The target is the UPF0223 protein SAS1032 from Staphylococcus aureus.

Target sequence: MEYEYPIDLDWSNEEMISVINFFNHVEKYYESGVTAGDFMGAYKRFKEIVPAKAEEKQIFNTFEKSSGYNSYKAVQDVKTHSEEQRVTAKK

Starting minibinder sequence: SLSLEDVVGIFSESRKRASELARYAKAEGYSLEDSLRIFRRIFGPIFAEAGRRSPHKRVVPHLFQLLERSFVEGL

The two are predicted to dock like this:
């Protein structure tokens, strides 16, 4: 499977940007680290677009299939940190 | 350098143009091979330049793939 972002073509440009930006933060979490505040801000905007947990799970699974990155684990880990902390994926 | 907004804007504009091209290719009776050749001639350079100007190195190629898939489906 090629590297893909789970984009819905029915989304507005702003919605697409917000969703892609969230997954760019998931990528940073695994590759180089993120500031928890920045990550949670991106996740909040993503949740405004995808409020249903079932849809979120489907989108997260789609991204994981192509990227190997677990977005759910990233969100859960970042949530345990204060806003100013830098967080990187655990091995 | 191009922001994510610029990149998504290029994608949105390209969707409109690709839809028009698909209608034209159908009306003229172009083969799939010829339709794709024209598509890539028009949009390939646009997305190649976007890729050079953008830090979003994974996003740009993915959006070009989506554009091509959507174009083929519109044929």

All structures and changes in binding described here are computed predictions, and none has been checked by experiment.

Problem: The first round changes binder glutamate 5 to tryptophan. Glu5, in helix 1, rests against target Ile17. Does a large aromatic side chain do better there?

Solution: The variant ranks about level, so the starting design remains the incumbent, the best so far and the basis for the next edit. Trp5 still meets Ile17, apparently gaining little from its bulk. Elsewhere, binder Arg69 loses its salt bridge to target Glu4.

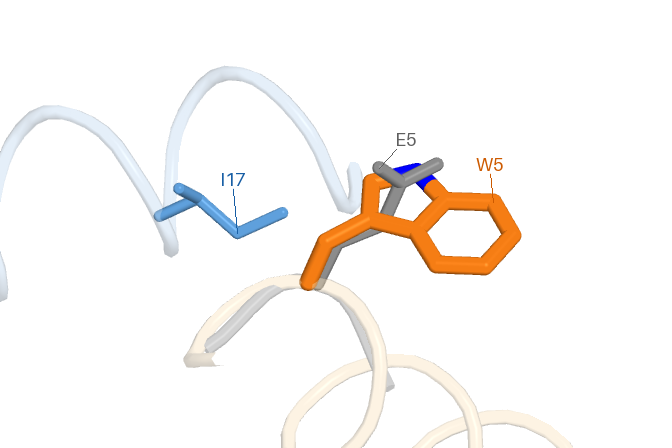
Glutamate 5 to tryptophan beside target Ile17, with the old side chain in gray, the new one in orange and the target in blue. Throughout, dashed lines are the polar contacts of just the one model drawn; the text counts only contacts that most of the models share.

Problem: What about changing binder glutamate 5 to proline, again next to target Ile17?

Solution: This design ranks higher and becomes the incumbent. Pro5 keeps the same contact. Since tryptophan also removed the charge, the likelier benefit is proline's rigid ring, which often suits the start of a helix.

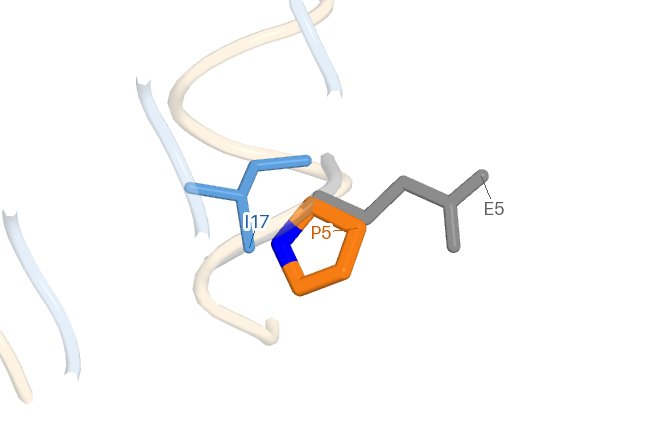
Glutamate 5 to proline, with target Ile17.

Problem: This round changes arginine 58 to asparagine and leucine 66 to phenylalanine, both in binder helix 3. Arg58 lies against target Tyr3 and Tyr5, hydrogen bonds to Tyr3 and forms salt bridges with Glu27 and Glu31. Leu66 touches target Ile7 and Leu9. How does the pair fare?

Solution: It ranks far lower, and the binder can no longer be placed reliably. Losing arginine's charge and reach is a plausible cause, although the edits cannot be judged separately.

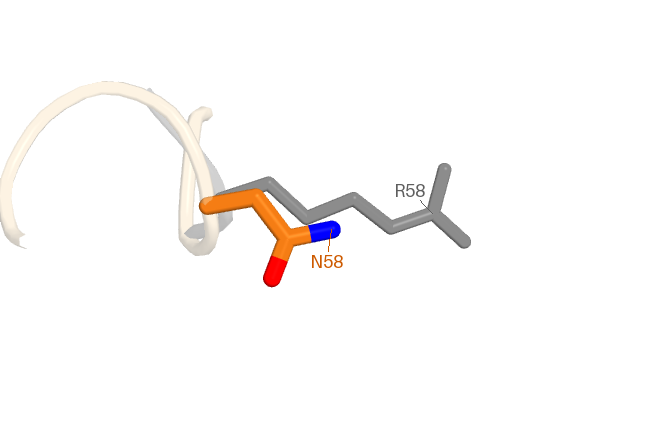
Arginine 58 to asparagine, with the old binder overlaid on the new pose.

Problem: Binder leucine 66 to phenylalanine now comes with valine 8 to aspartate. Val8, in helix 1, contacts target Asn13, Met16 and Ile17, while Leu66 meets target Ile7 and Leu9. What follows?

Solution: The result is far inferior by the score, with no dependable model of the complex. Burying a charge against a largely nonpolar surface could be costly, but Phe66, shared with the previous round, may also be responsible.

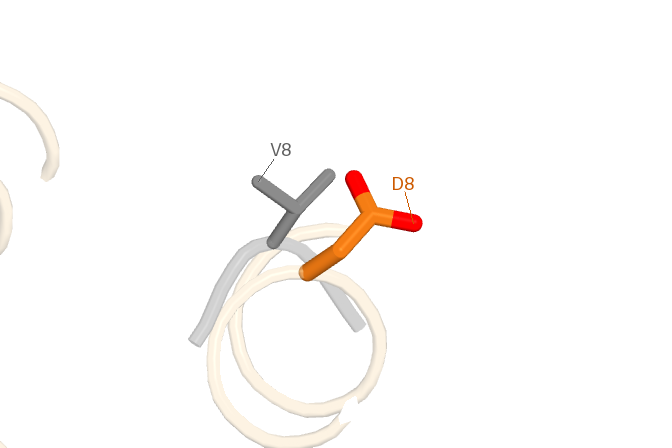
Valine 8 to aspartate, with the old binder superimposed on the new pose.

Problem: Binder Gln65, in helix 3, hydrogen bonds to target Glu2. What does shortening glutamine 65 to asparagine do?

Solution: The design ranks far worse. Asn65 keeps the hydrogen bond, but binder Arg58 stops packing against target Glu27, and binder Arg69 loses its salt bridge to target Glu4. That bridge vanished harmlessly in the first round, so the contacts do not clearly explain so large a drop.

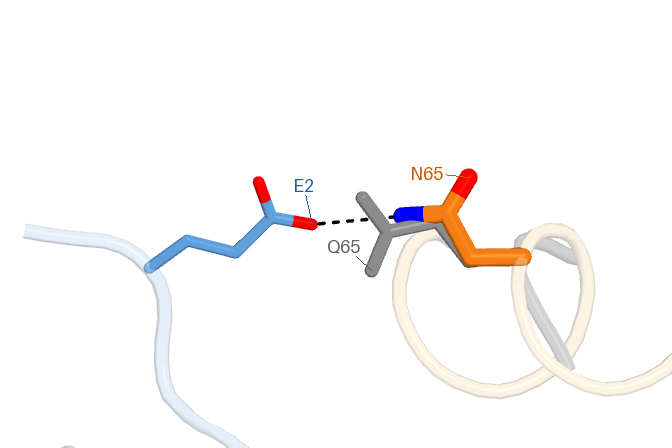
Glutamine 65 to asparagine, with target Glu2.

Problem: Binder His62, in helix 3, sits against target Glu4 and Tyr5 and hydrogen bonds to the Tyr5 backbone. How does changing histidine 62 to phenylalanine compare?

Solution: Far superior by the score, this becomes the incumbent, with Pro5 retained. Phe62 gives up the hydrogen bond, keeps both neighbours and also reaches target Ile7. This target loop seems to reward nonpolar coverage more than a polar bond.

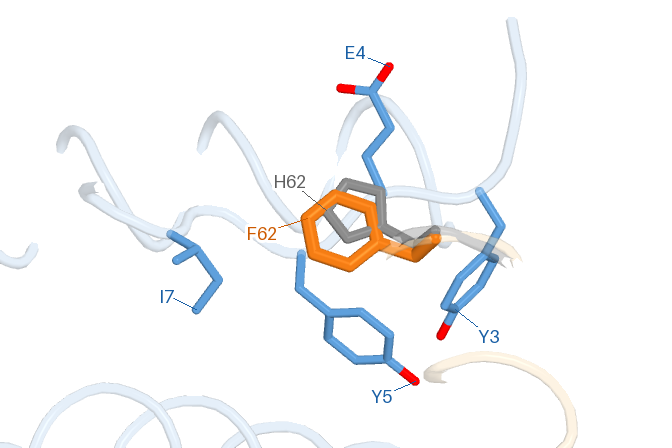
Histidine 62 to phenylalanine, with target Tyr3, Glu4, Tyr5 and Ile7.

Problem: Binder Glu33, in helix 2, has no lasting contact with the target. Does changing glutamate 33 to aspartate matter?

Solution: It ranks lower. Asp33 also stays off the target, while binder Phe11 loses touch with target Met16. Aspartate is generally less favorable within helices, so the cost may arise in the binder's own fold.

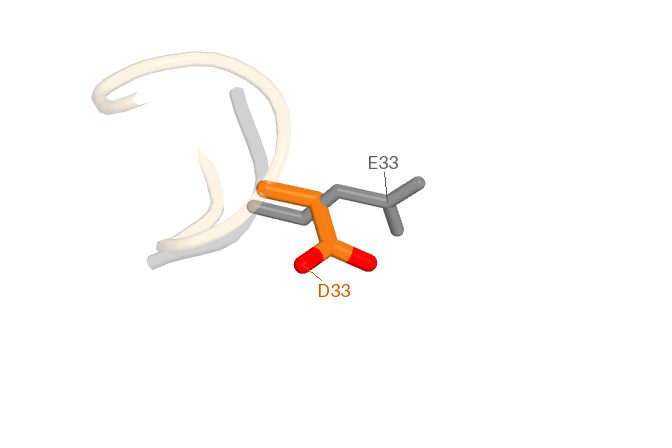
Glutamate 33 to aspartate in the binder.

Problem: Binder Phe62 covers target Glu4, Tyr5 and Ile7. What comes of adding a hydroxyl by changing phenylalanine 62 to tyrosine?

Solution: The variant ranks worse, and Phe62 stays. Tyr62 holds the same neighbours and hydrogen bonds to the target Tyr5 backbone. Binder Arg58 gains a hydrogen bond to target Tyr3 but loses its packing against Glu27. Histidine and tyrosine both make the backbone bond and both trail phenylalanine, suggesting that it does not repay the cost of taking a polar group out of water.

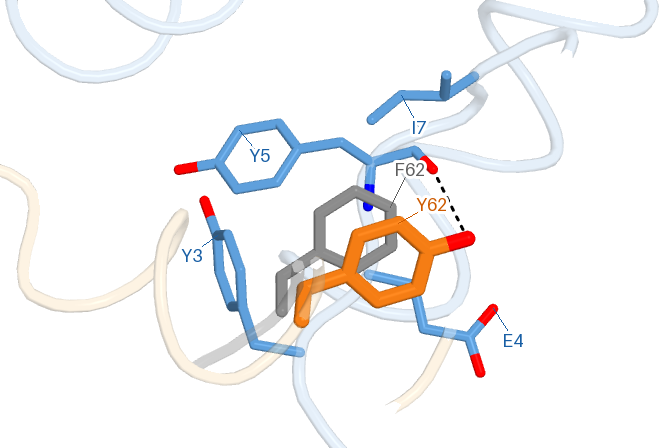
Phenylalanine 62 to tyrosine, with target Tyr3, Glu4, Tyr5 and Ile7.

Problem: Binder Val59, in helix 3, nestles against target Tyr5 and Ile20. How does changing valine 59 to tyrosine turn out?

Solution: It is far inferior by the score. Tyr59 keeps those partners, and binder His56 now meets target Asn24. However, binder Phe11, Arg58 and Leu66 lose packing against target Met16, Glu27 and Ile7, respectively. The large ring probably wedges the surfaces out of alignment.

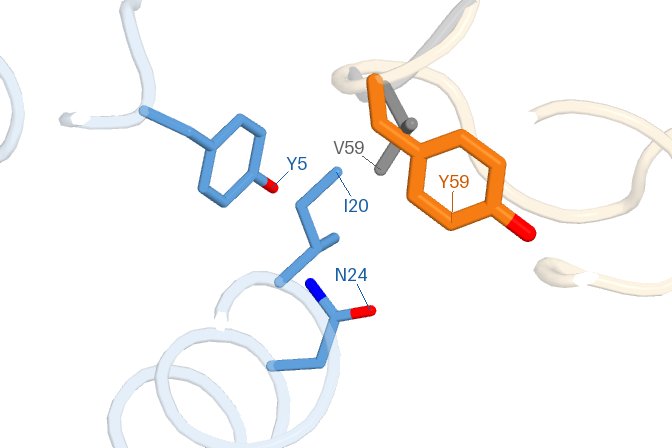
Valine 59 to tyrosine, with target Tyr5, Ile20 and Asn24.

Problem: This round changes alanine 25 to leucine in binder helix 1 and leucine 32 to valine in helix 2. Neither original residue consistently touches the target. Does the ranking move?

Solution: It is essentially unchanged, and the incumbent stays. Both new residues remain off the interface. Binder Gln65 gains packing and a backbone hydrogen bond with target Met1, while binder Phe11 loses target Met16, shifts that may cancel or matter little.

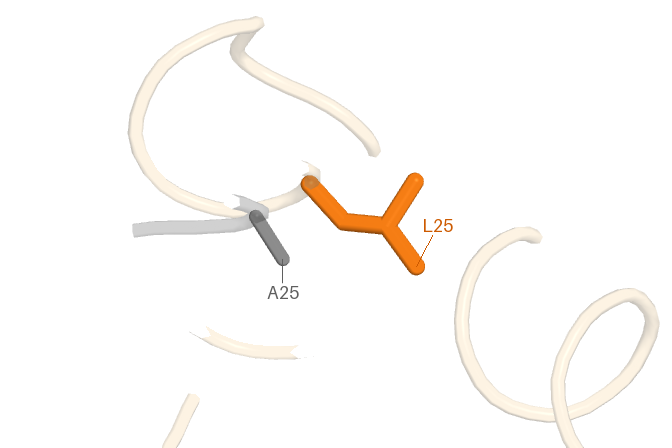
Alanine 25 to leucine in the binder.

Problem: Binder Ser12, in helix 1, hydrogen bonds to target Asn13. What is the effect of changing serine 12 to leucine?

Solution: The design ranks lower. Leu12 trades the bond for packing against target Asn13 and Met16, and binder Gln65 gains contacts with target Met1 and Glu4. Yet binder Val8 loses Asn13 and binder Phe11 loses Met16, so leucine may be crowding out its neighbours.

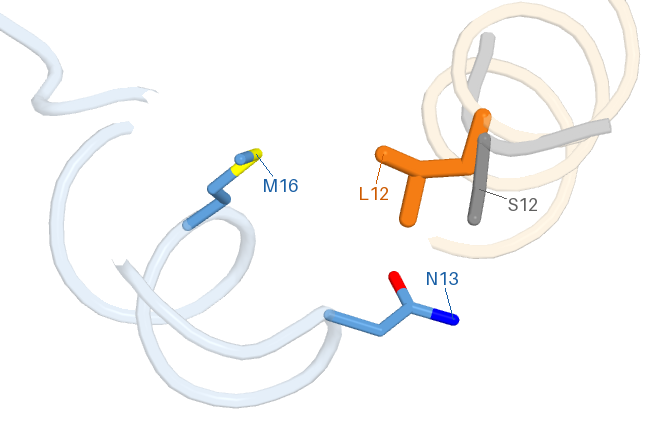
Serine 12 to leucine, with target Asn13 and Met16.

Problem: Changing binder valine 59 to methionine puts a flexible chain where valine meets target Tyr5 and Ile20. How does it rank?

Solution: It ranks far worse, and the binder's placement becomes uncertain. Being nonpolar is evidently not enough, and methionine may be too long for this space.

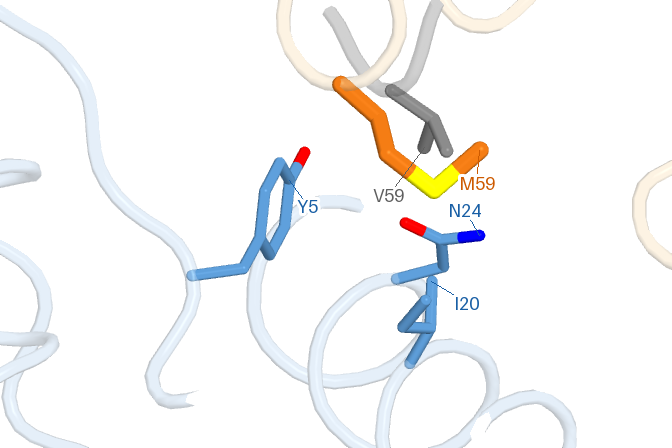
Valine 59 to methionine, with target Tyr5, Ile20 and Asn24.

Problem: The next edits are glycine 51 to glutamate in binder helix 2 and proline 61 to arginine in helix 3. Neither site has a stable target partner. What do the added charges do?

Solution: The pair is probably inferior by the score and is not kept. Neither new side chain engages the target. Binder Arg58 gains a hydrogen bond to target Tyr3 but loses packing against Glu27, and binder Phe11 parts from target Met16. These indirect shifts offer no clear explanation.

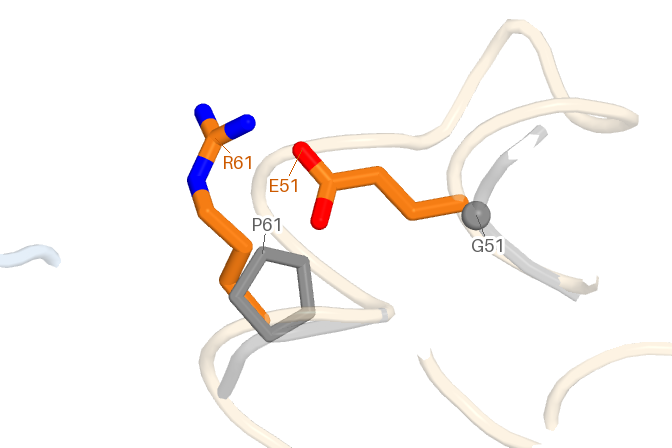
Glycine 51 to glutamate and proline 61 to arginine in the binder.

Problem: Binder Ser12 hydrogen bonds to target Asn13, and changing serine 12 to asparagine keeps the site polar. What is the outcome?

Solution: The variant ranks far lower and yields no trustworthy binding arrangement. With both leucine and asparagine behind serine, small size appears to matter here.

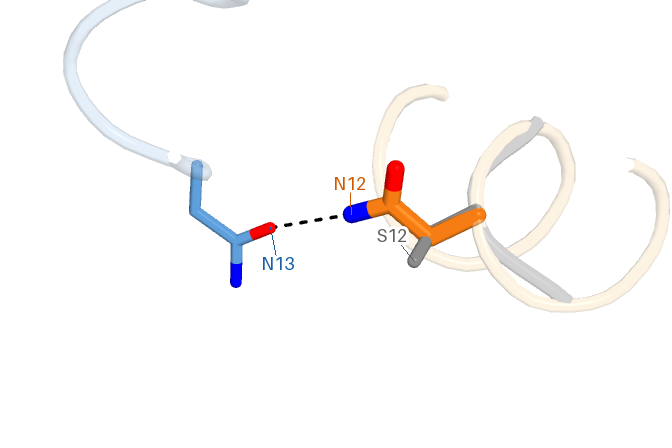
Serine 12 to asparagine near target Asn13, with the old binder overlaid on the new pose.

Problem: How does changing binder valine 59 to leucine fare, at the site touching target Tyr5 and Ile20?

Solution: The designs rank about equally, so Val59 stays. Leu59 keeps both contacts, and binder Val8 picks up target Met16. The site seems to accept a compact, branched side chain more readily than the longer methionine or tyrosine.

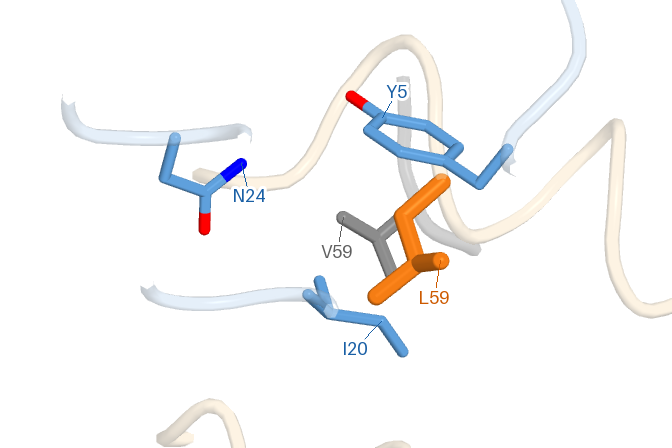
Valine 59 to leucine, with target Tyr5, Ile20 and Asn24.

Problem: This round changes arginine 15 to leucine and glutamate 20 to valine in binder helix 1. Arg15 lies against target Leu9 and hydrogen bonds to its backbone, whereas Glu20 has no regular target contact. What happens?

Solution: The score barely distinguishes the variant from the incumbent, which stays. Leu15 only grazes Leu9, Val20 remains off the target, and binder Val8 gains target Met16. Arg15's contacts look dispensable, unless the other changes compensate.

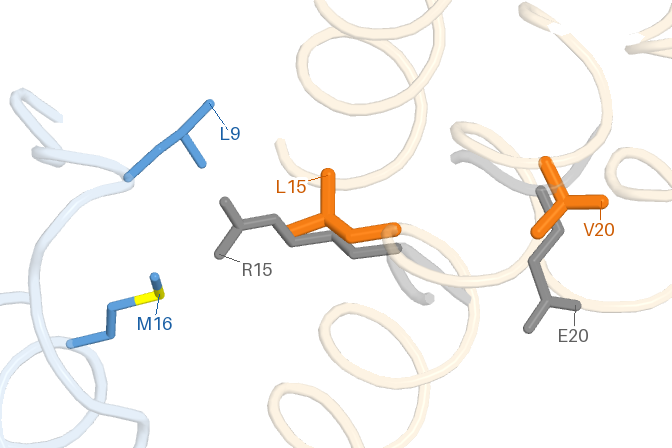
Arginine 15 to leucine and glutamate 20 to valine, with target Leu9 and Met16.

Problem: Glycine 51 to phenylalanine in binder helix 2 is paired with serine 70 to histidine in helix 3. Gly51 has no persistent target contact, and Ser70 just brushes target Leu9. Where does this design rank?

Solution: It ranks better, and both edits join the incumbent. Phe51 stays off the target and His70 still only brushes Leu9, so contacts do not explain the gain. Replacing glycine might steady helix 2, but neither edit can be credited alone.

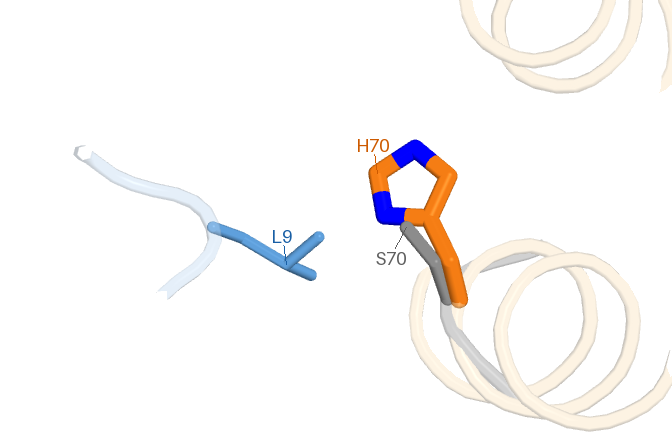
Serine 70 to histidine, with target Leu9.

Problem: Binder Phe11, in helix 1, leans on target Leu9, and binder Arg69, in helix 3, forms a salt bridge with target Glu4. What results from changing phenylalanine 11 to methionine and arginine 69 to asparagine?

Solution: The pair ranks far worse, leaving the complex poorly defined. The loss of aromatic packing, of the charge pair or of both could be responsible.

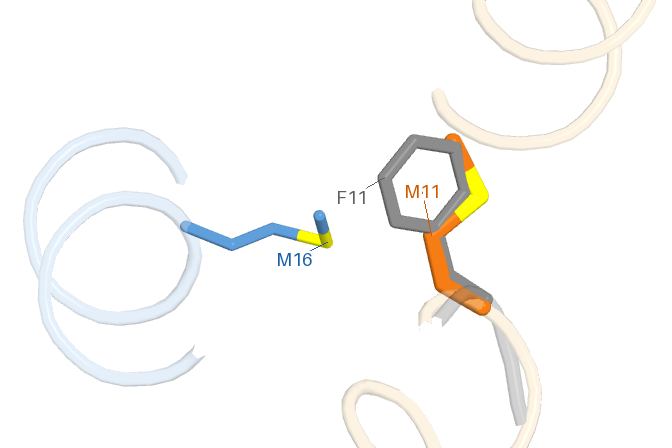
Phenylalanine 11 to methionine near target Met16, with the old binder superimposed on the new pose.

Problem: Binder Phe62 contacts target Glu4, Tyr5 and Ile7, while binder Gln65 now scarcely reaches target Glu2. How do phenylalanine 62 to isoleucine and glutamine 65 to tyrosine fare together?

Solution: They are far inferior by the score, and no reliable placement emerges. Isoleucine may not cover the loop as a flat ring does, or Tyr65 may crowd it.

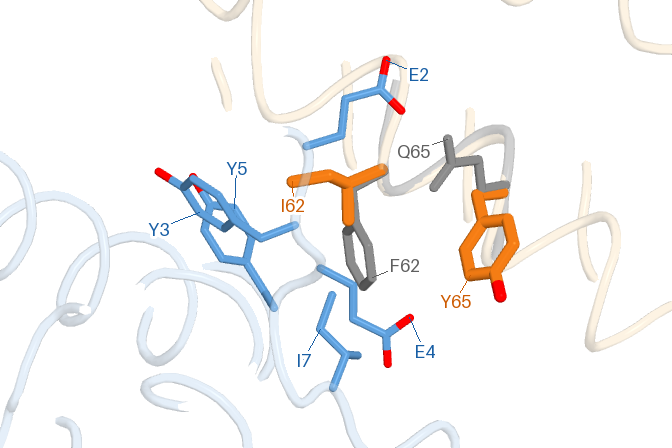
Phenylalanine 62 to isoleucine and glutamine 65 to tyrosine, with target Glu2, Tyr3, Glu4, Tyr5 and Ile7.

The best design overall carries glutamate 5 to proline, glycine 51 to phenylalanine, histidine 62 to phenylalanine and serine 70 to histidine. It ranks far higher than the start, and its interface is predicted with confidence.

Final sequence: SLSLPDVVGIFSESRKRASELARYAKAEGYSLEDSLRIFRRIFGPIFAEAFRRSPHKRVVPFLFQLLERHFVEGL

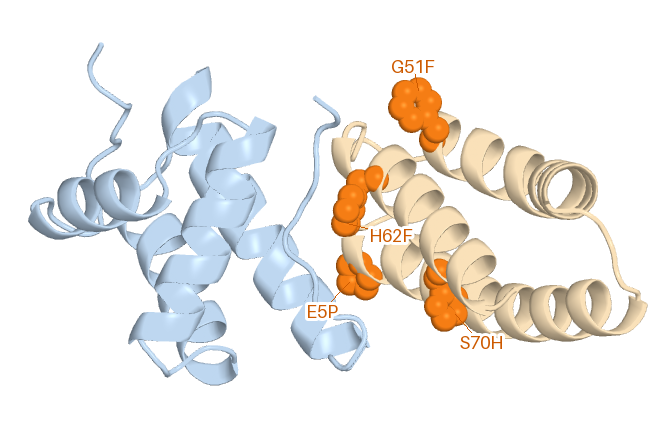
The final complex, with the target in pale blue, the binder in pale orange and side chains that differ from the start as orange spheres.

The predictions favor a binder that presents a close-fitting, largely nonpolar face on helices 1 and 3. In helix 1, Leu4, Pro5 and Val8 cover the target helix around Ile17, Phe11 meets target Leu9, and a small serine at 12 hydrogen bonds to target Asn13. Binder Arg15 appears more replaceable.

In helix 3, the clearest preference is phenylalanine at 62, against target Glu4, Tyr5 and Ile7. Position 59 suits valine or leucine against target Tyr5 and Ile20, and position 65 favors glutamine over asparagine. Binder Arg58 pairs with target Glu27 and Glu31, and binder Arg69 with target Glu4. These arginines, like binder Val8, Phe11 and Leu66, look worth keeping, though the evidence comes from paired edits, as does the support for Phe51 with His70.

The predictions argue against long or bulky side chains at binder position 59, larger ones at 12, polar rings at 62 and, away from the interface, aspartate at 33. On this target, an added hydrogen bond or contact seems to be worth less than preserving the fit of the residues around it.